A nanobody against the ferredoxin-type protein NapF

The surface that the nanobody covered had three parts: an N-terminal helix bearing arginines and leucines, a loop rich in alanine and proline, and an aspartate-bearing patch beside short strands. It belonged to the ferredoxin-type protein NapF from Caenispirillum, of which the sequence here may be one domain.

Target: MSGSPSLGRRRLLGLRKPDTPPPLRPPWAREDDIADRCTRCGDCLTACPEGILKVGTGGFPEVDFRNGSGECTFCGDCATACSKGVFAAPDPDSAATPPFAALVSIGASCLAEAGVMCQSCGDACPERAIRFALVRGGAPRPSLDLDACTACGACVSVCPADAIAIHPLEGAPA

Starting nanobody: QVQLQESGGGLVQAGGSLRLSCAASGSITYNTPMGWYRQAPGKQREFVAISILLLTDYAGSVKGRFTISRDNAKNTVYLQMNSLEPEDTAVYYCNVEKSLTDYWGQGTQVTVSA

The two are predicted to dock like this:
């Protein structure tokens, strides 16, 4: 038990529960470059074809997956529209610059965890990263395949219990 | 579906260093959980290090001496082991989680002599 992969994963993921979660920035945006270079011009918001960006705290751009189409398609248009150097170059295959450095979690308010039949998040997931396991006497429970998950947000707006959160990893401990 | 090939183990004197490598079949991303575990003779397998996204974590007994890193373009995870002690003697196993399934390598022996 002490050496199982699920224990190591749970240990690492359990360290990511801040009291006030930081905002989620547009994909490939660099948090330091937001503070240092963003002029709050709104060009990234206008450029997003999915309509998921909003004016956030301080006038800076944030993602709200309850807006527009509710998901990021990783097109890079927000990054291309920015002339201020806030974004890394969009490269969905780059291991060094993930679009979102963020953890996705399915919380305790999940209806399936309370025994209610619900698979809305699995149905919405374009990567099929959410699978449902049968449990004795209850509704199938969701498991998130971290390998397949892109943090695109498609599952967030479809959750009837608002149980899905995306946690930016700003300043995560080593 | 996923095959793991470990290398880099061997015999080293206390205070020495080794670098373990684990090559995975198929593509991995920054999302793919990858880690190192070890098992000494007569003991349970124990956690050593894990890398998920841009995060890493370590067992307390190795923190500050071991460093996990990854090269996703090469589908490879590494464990740099410095300041080795005899208590680090074990078979070291690479782990990858894909499709909610844990895959394990065959293990590589690390032996640290006093």
């Amino acid at each position: 038990m002490s050496g199982s992969p699920s224990l190591g994963r749970r240990r690492l993921l359990g360290l990511r529960k801040p009291d006030t979660p930081p905002p989620l920035r547009p994909p490939w945006a660099r948090e330091d470059d937001i503070a240092d270079r963003c002029t709050r011009c709104g060009d990234c918001l206008t450029a997003c074809p999915e309509g998921i960006l909003k004016v956030g705290t301080g006038g800076f751009p944030e993602v709200d997956f309850r807006n527009g189409s509710g998901e990021c398609t990783f097109c890079g248009d927000c990054a291309t529209a920015c002339s201020k150097g806030v974004f890394a170059a969009p490269d969905p295959d780059s291991a060094a610059t993930p679009p979102f450095a963020a953890l996705v979690s399915i919380g305790a308010s999940c209806l399936a965890e309370a025994g209610v039949m619900c698979q809305s998040c699995g149905d919405a997931c374009p990567e099929r990263a959410i699978r449902f396991a049968l449990v004795r006497g209850g509704a199938p429970r969701p498991s998130l395949d971290l390998d397949a998950c892109t943090a695109c947000g498609a599952c967030v707006s479809v959750c009837p219990a608002d149980a899905i959160a995306i946690h930016p990893l700003e300043g995560a401990p080593a | 579906q996923v095959q793991l090939q470990e290398s880099g183990g061997g015999l080293v004197q206390a205070g020495g260093s080794l670098r373990l490598s684990c090559a995975a079949s198929g593509s991995i991303t920054y999302n793919t959980p990858m880690g190192w575990y070890r098992q000494a003779p007569g003991k349970q397998r124990e956690f050593v290090a894990i890398s998920i996204l841009l995060l890493t974590d370590y067992a307390g007994s190795v923190k500050g001496r071991f460093t996990i890193s990854r090269d996703n373009a090469k589908n490879t995870v590494y464990l740099q082991m410095n300041s080795l002690e005899p208590e680090d003697t074990a078979v070291y196993y690479c782990n990858v989680e894909k499709s909610l399934t844990d895959y394990w390598g065959q293990g590589t022996q690390v032996t640290v002599s006093a």

Structures and effects alike came from computation, and none was measured. Numbering ran sequentially along each chain, without an antibody scheme. Every replacement was made in the nanobody, and each trial was built on and compared with the best design so far, the incumbent.

Trial 1. We began with p.Asn31Asp in CDR1 and p.Asp57Lys in CDR2. Asn31 had touched target Asp147 and hydrogen-bonded to the Cys149 backbone, while Asp57 formed a salt bridge with target Arg11. The predicted effect was strongly negative. No reliable pose emerged, perhaps because each replacement put like charges together.

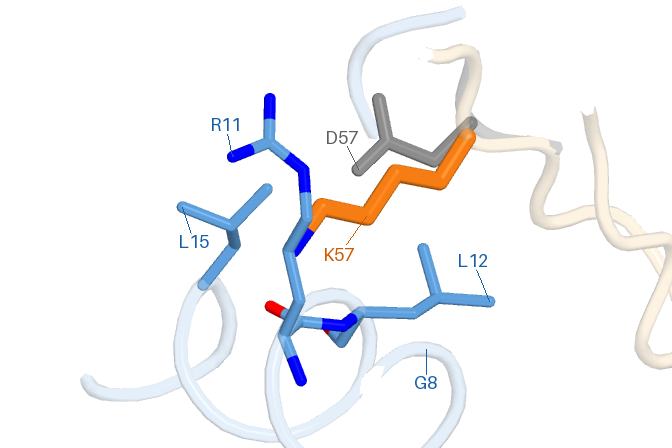
Here p.Asp57Lys is overlaid on the incumbent's pose near target Arg11 and Leu12, with the old side chain gray, the new one orange and target residues blue. The close-ups each come from a single predicted structure, whose polar contacts are dashed; the discussion ignores those that don't recur across predictions.

Trial 2. Next came p.Ile50Met and p.Leu54Pro, both in CDR2. Ile50 had rested against target Gly8, Arg9 and Leu12, and Leu54 against target Pro98. The pair was expected to hurt badly. The nanobody could not be placed with confidence; proline may have constrained the loop unfavorably.

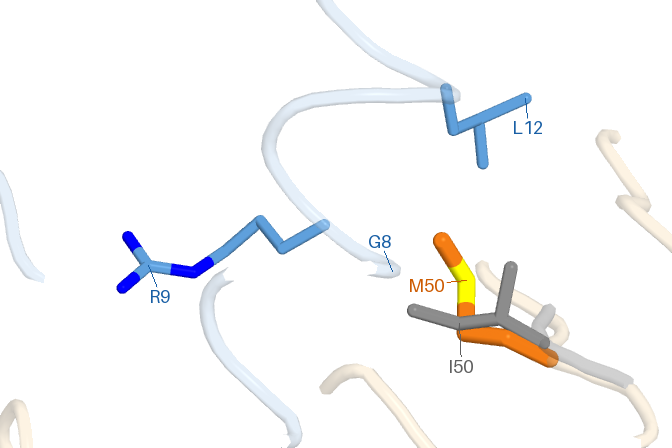
The replacement p.Ile50Met is overlaid on the incumbent's pose beside target Gly8, Arg9 and Leu12.

Trial 3. We turned to p.Ile52Met in CDR2 and p.Ser99Tyr in CDR3. Ile52 had contacted target Arg9 and Leu12, and the Ser99 backbone had hydrogen-bonded to target Asp145. By the model, this variant was far less likely to bind. Its pose was uncertain, and flexible methionine may have fitted less snugly than isoleucine.

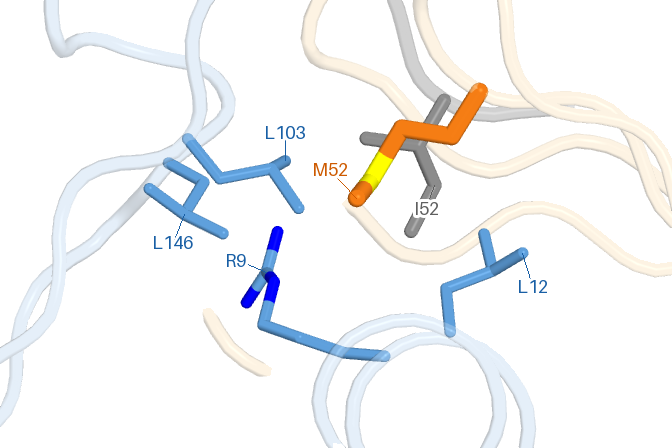
The replacement p.Ile52Met appears among target Arg9, Leu12, Leu103 and Leu146.

Trial 4. In CDR3, p.Lys98Arg accompanied p.Leu100Ser. Lys98 had formed a salt bridge with target Asp147, and Leu100 had lain across target Arg131, Ser143 and Asp145. A large negative effect was predicted. No dependable pose remained. Arginine kept the charge, but serine probably offered too little surface to replace leucine.

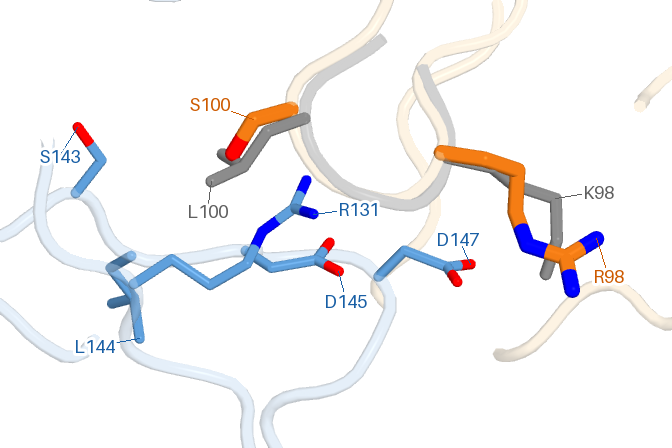
The replacements p.Leu100Ser and p.Lys98Arg are overlaid on the incumbent's pose near target Arg131, Asp145 and Asp147.

Trial 5. This trial paired p.Tyr30Trp in CDR1 with p.Leu54Thr in CDR2. Tyr30 had touched target Ala95, Pro98 and Pro99, and Leu54 had shared Pro98. The pair was expected to help, and the variant became the incumbent. Trp30 covered target Ala95 through Pro98 and hydrogen-bonded to the Ala95 backbone, while Thr54 only grazed Ala101 and Leu169. The broad indole, with its NH donor, plausibly suited a loop with exposed backbone, although the replacements were not tested separately.

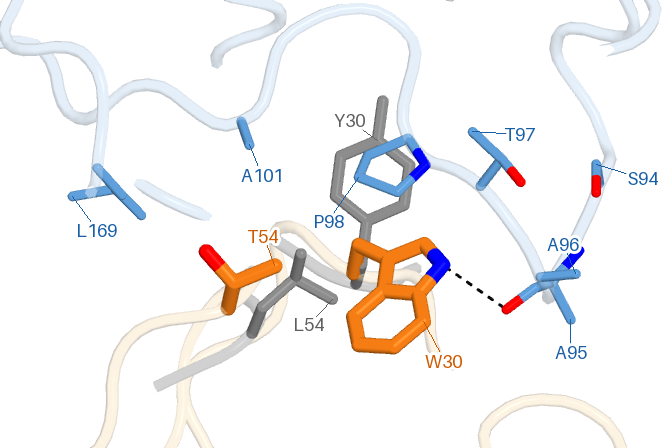
The replacements p.Tyr30Trp and p.Leu54Thr are shown with target Ser94 through Pro98, Ala101 and Leu169.

Trial 6. Then came p.Thr32Asn in CDR1 and p.Thr56Ile in CDR2. Thr32 had hydrogen-bonded to target Asp147, whereas Thr56 had no consistent contact. The model made binding much less likely. It found no convincing pose; asparagine may have been unable to reproduce the geometry of the threonine hydroxyl.

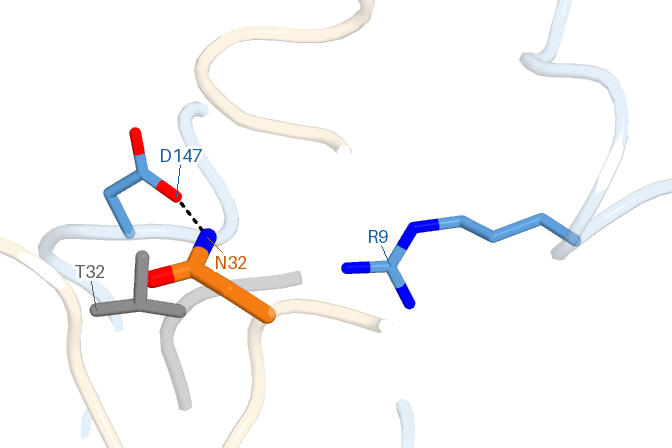
The replacement p.Thr32Asn appears with target Arg9 and Asp147.

Trial 7. Within CDR1, p.Trp30Tyr was combined with p.Thr32His. Trp30 had covered the target's Ala95 loop, and Thr32 had bonded to target Asp147. These changes were expected to hurt greatly. The pose became unreliable. Since tyrosine had been accommodated in the starting design, suspicion fell mainly on the bulky histidine.

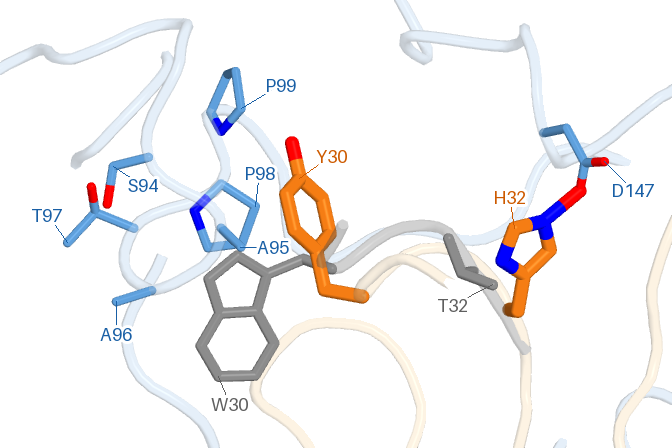
The replacements p.Trp30Tyr and p.Thr32His are drawn with target Ser94 through Pro99 and Asp147.

Trial 8. Here p.Asn31Trp joined p.Leu100Asn. Asn31 had bonded to the target Cys149 backbone, and Leu100 had covered target Arg131, Ser143 and Asp145. The predicted effect was sharply negative. Placement was again uncertain, possibly because a small polar contact became bulky while a hydrophobic one became polar.

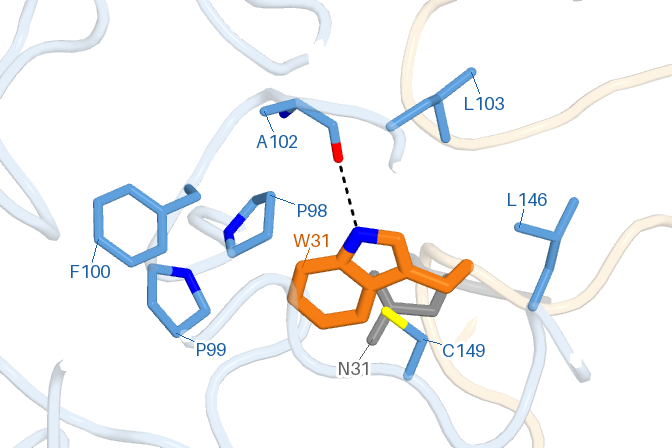
The replacement p.Asn31Trp is shown near target Phe100, Leu146 and Cys149.

Trial 9. We next saw p.Pro33Gly in CDR1 with p.Ala59Glu in CDR2. Pro33 had rested on target Leu146 and Asp147, and Ala59 had brushed target Arg11. Binding was far less likely, by the model. No trustworthy pose was found. Glycine may have left a gap and loosened CDR1.

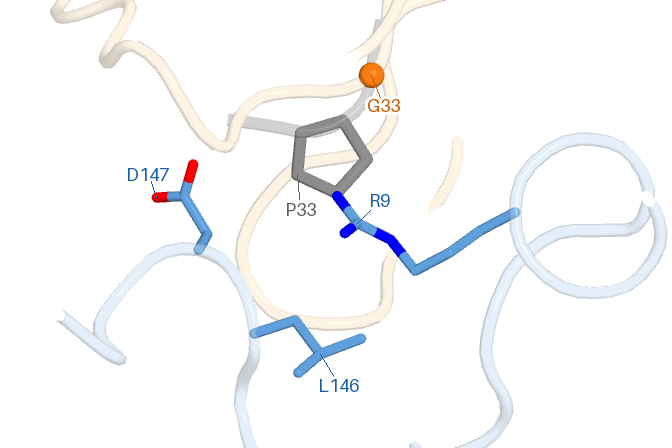
The replacement p.Pro33Gly appears beside target Arg9, Leu146 and Asp147.

Trial 10. The replacements were p.Leu55Phe in CDR2 and p.Leu100Pro in CDR3. Leu55 had touched target Leu12 and Leu169, and Leu100 the target's Arg131 patch. Together they were expected to hurt severely. The complex had no secure arrangement; the aromatic ring might have crowded its site, or proline distorted CDR3.

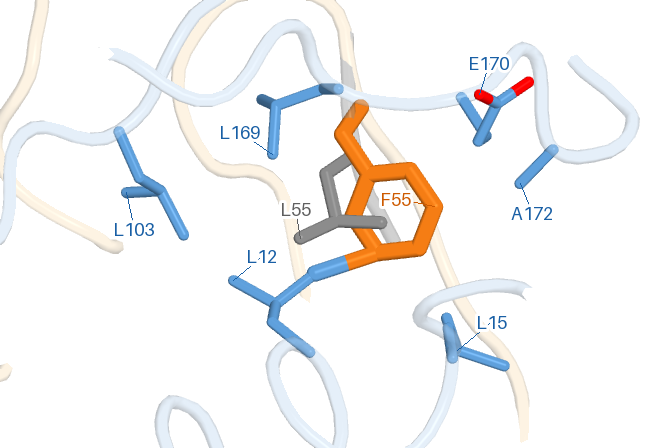
The replacement p.Leu55Phe is drawn among target Leu12, Leu15, Leu103 and Leu169.

Trial 11. Now p.Leu55Ile came with p.Asp102Phe in CDR3. Leu55 had contacted target Leu12 and Leu169, while Asp102 had only skimmed target Ser4 through Ser6. The predicted effect was about neutral, so the incumbent stayed. Ile55 additionally reached target Leu15 and Leu103, and Phe102 met Pro5, but the nanobody's Leu53 lost target Ala102. Either aliphatic residue seemed to suit this leucine cluster.

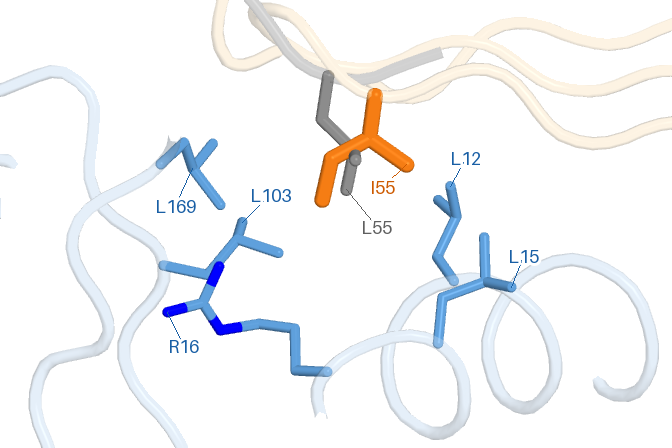
The replacement p.Leu55Ile appears with target Leu12, Leu15, Leu103 and Leu169.

Trial 12. In CDR2, p.Asp57Tyr accompanied p.Tyr58Phe. Both old residues had engaged target Arg11, Asp57 by a salt bridge and Tyr58 through its backbone. The model rated the variant much less likely to bind. It yielded no reliable pose. Phenylalanine could in principle keep a backbone bond, so the bulky ring at 57 was a plausible cause.

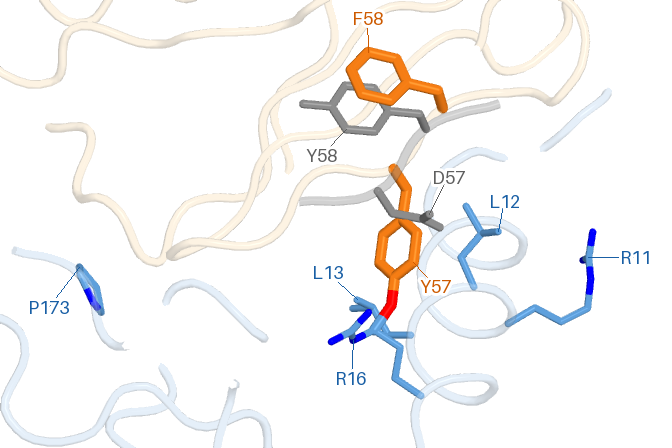
The replacements p.Asp57Tyr and p.Tyr58Phe are shown near target Arg11, Leu12 and Arg16.

Trial 13. This trial combined p.Asp57Glu and p.Leu100Ile. Asp57 had paired with target Arg11, and Leu100 had covered target Arg131, Ser143 and Asp145. A strongly negative effect was predicted. Yet Glu57 kept the salt bridge, and Ile100 kept the old contacts and added target Leu144. The contacts did not explain the loss.

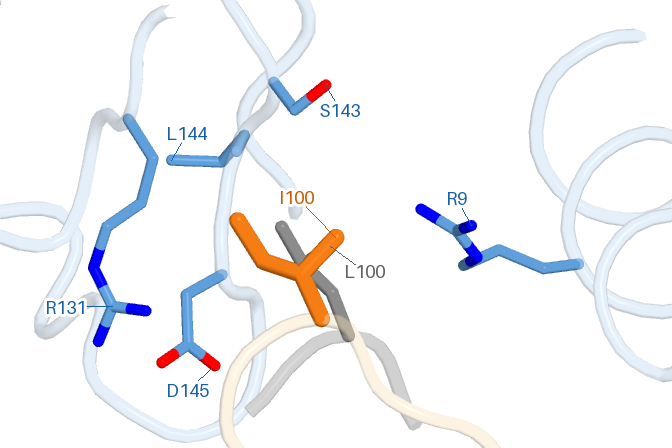
The replacement p.Leu100Ile is drawn against target Arg131 and Ser143 through Asp145.

Trial 14. Next were p.Leu53Asn and p.Asp57Ser, both in CDR2. Leu53 had touched target Pro98, Ala102 and Leu169, and Asp57 had paired with target Arg11. By the model, the variant was more likely to bind, and it became the incumbent. Asn53 hydrogen-bonded to the backbone of target Phe100 and Ala102, while Ser57 touched Leu12 and gave up the salt bridge. An amide can satisfy backbone groups that leucine cannot, which may have outweighed that loss.

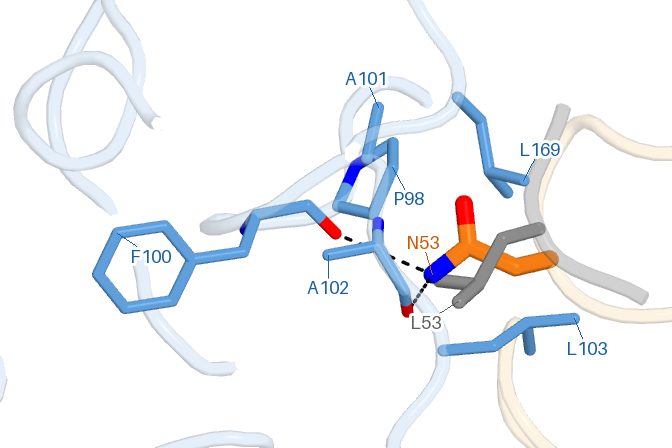
The replacement p.Leu53Asn appears beside target Phe100, Ala101, Ala102 and Leu169.

Trial 15. In CDR3, p.Glu97Tyr was paired with p.Ser99Arg. Glu97 had formed a salt bridge with target Arg9, though close to the like-charged Asp145, and the Ser99 backbone now bonded to target Arg131. The pair was expected to hurt considerably. The pose shifted: Tyr97 touched target Gly8, Arg99 sat near Arg131, and the nanobody's Pro33, Ile50 and Ile52 all lost Arg9. Trading attraction for repulsion probably contributed.

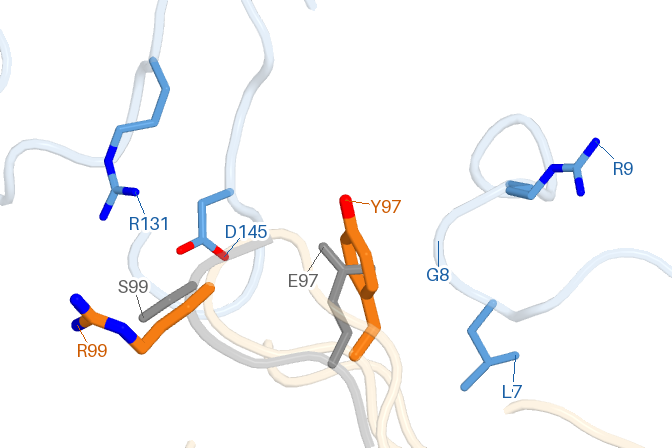
The replacements p.Glu97Tyr and p.Ser99Arg are shown with target Gly8, Arg9, Arg131 and Asp145.

Trial 16. We came to p.Ile50Asp and p.Ser99Phe. Ile50 had contacted target Arg9 and Leu12, and the Ser99 backbone had bonded to target Arg131. The pair was expected to make little difference, and the incumbent remained. Asp50 touched target Leu7 and formed a salt bridge with Arg11, while Phe99 only grazed Arg131 and Asp145. The new charge pair may have offset the lost contacts.

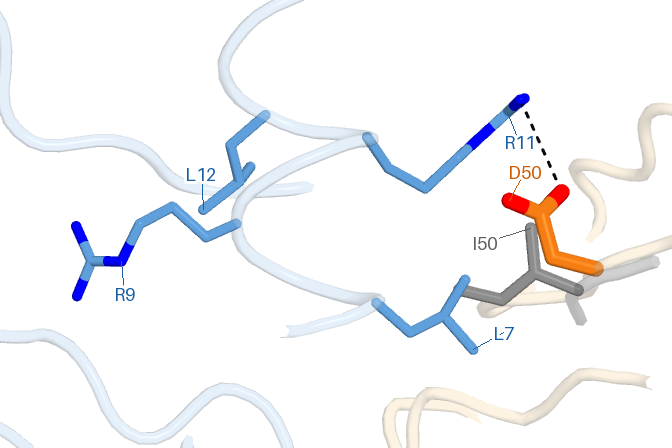
The replacement p.Ile50Asp is drawn with target Leu7, Arg9, Arg11 and Leu12.

Trial 17. Here p.Pro33Leu accompanied p.Ser57Asp. Pro33 had touched target Arg9, Leu146 and Asp147, and Ser57 target Leu12. The predicted effect was positive, making this the incumbent. Leu33 lay against target Gly8 and Arg9, and Asp57 regained Arg11 and touched Leu15. The nanobody's Thr29 and Trp30 gained hydrogen bonds to the backbone of target Asp147 and Ser94, respectively. The restored salt bridge, leucine's reach toward the helix, or both could have been responsible.

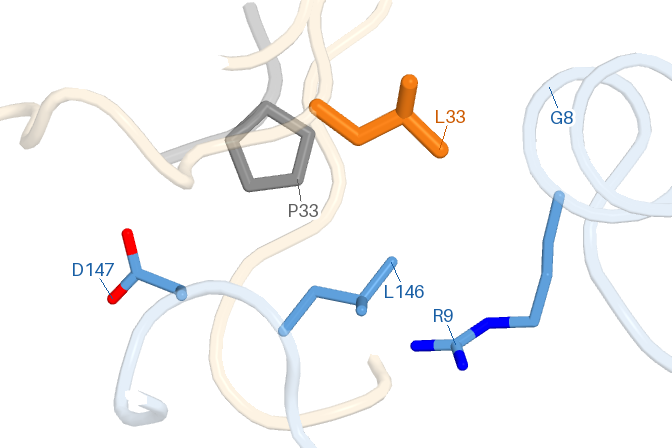
The replacement p.Pro33Leu appears among target Gly8, Arg9, Leu146 and Asp147.

Trial 18. This trial joined p.Ile52Leu to p.Lys98His. Ile52 had contacted target Leu12, Leu103 and Leu146, and Lys98 had paired with target Asp147. The model made this variant far less likely to bind. Leu52 no longer reached Leu146, and His98 offered Asp147 a hydrogen bond in place of the salt bridge. Both the altered branching and the lost charge may have mattered.

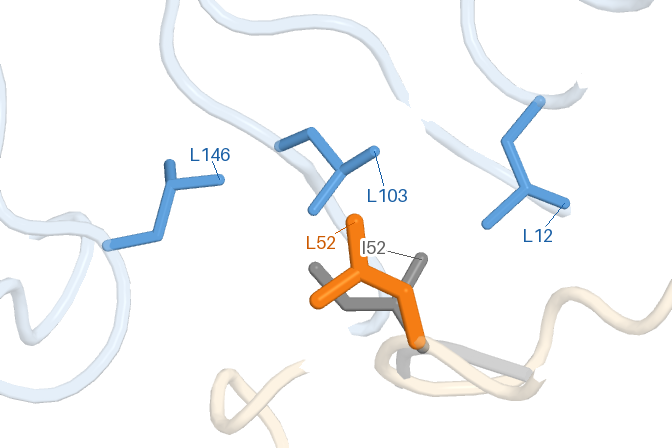
The replacement p.Ile52Leu is shown with target Leu12, Leu103 and Leu146.

The best design came from trial 17 and was far more likely to bind than the start, by the model, with a confidently predicted interface. It carried p.Tyr30Trp, p.Pro33Leu, p.Leu53Asn and p.Leu54Thr, with position 57 back at aspartate.

Final nanobody: QVQLQESGGGLVQAGGSLRLSCAASGSITWNTLMGWYRQAPGKQREFVAISINTLTDYAGSVKGRFTISRDNAKNTVYLQMNSLEPEDTAVYYCNVEKSLTDYWGQGTQVTVSA

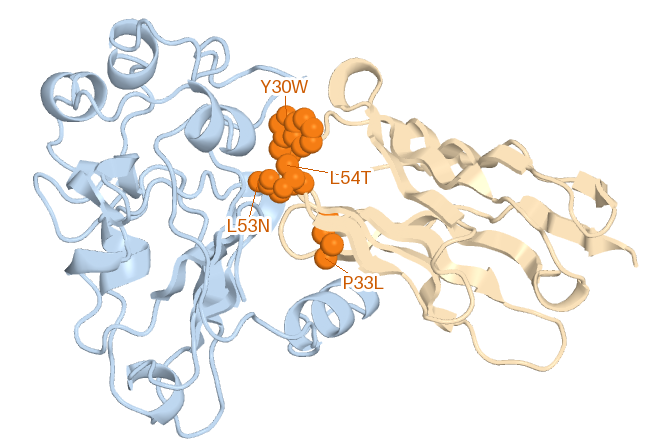
The whole final complex shows the target in pale blue, the nanobody in pale orange and the side chains that differ from the start as orange spheres.

So what did this target want? Because replacements came in pairs, each preference was an inference. Along the target's loop, the predictions favored backbone hydrogen bonding, from a broad tryptophan at nanobody position 30 and an asparagine at 53. Against the target's helix and leucine cluster, they favored aliphatic side chains: leucine at 33, isoleucine at 52, and leucine or isoleucine at 55.

They also favored complementary charges, with the nanobody's Glu97 facing target Arg9, Lys98 facing Asp147 and Asp57 facing Arg11, although serine was workable at 57. The nanobody's small polar Asn31 and Thr32, near target Cys149 and Asp147, were best kept, as was its Leu100 over target Arg131 through to the Asp145 side of that patch.

The predictions argued against placing like charges together, adding bulky rings at 31, 32, 55 or 57, and introducing proline at 54 or 100 or glycine at 33. Even conservative replacements at 52, 98 and 100 appeared only in variants predicted to bind much worse.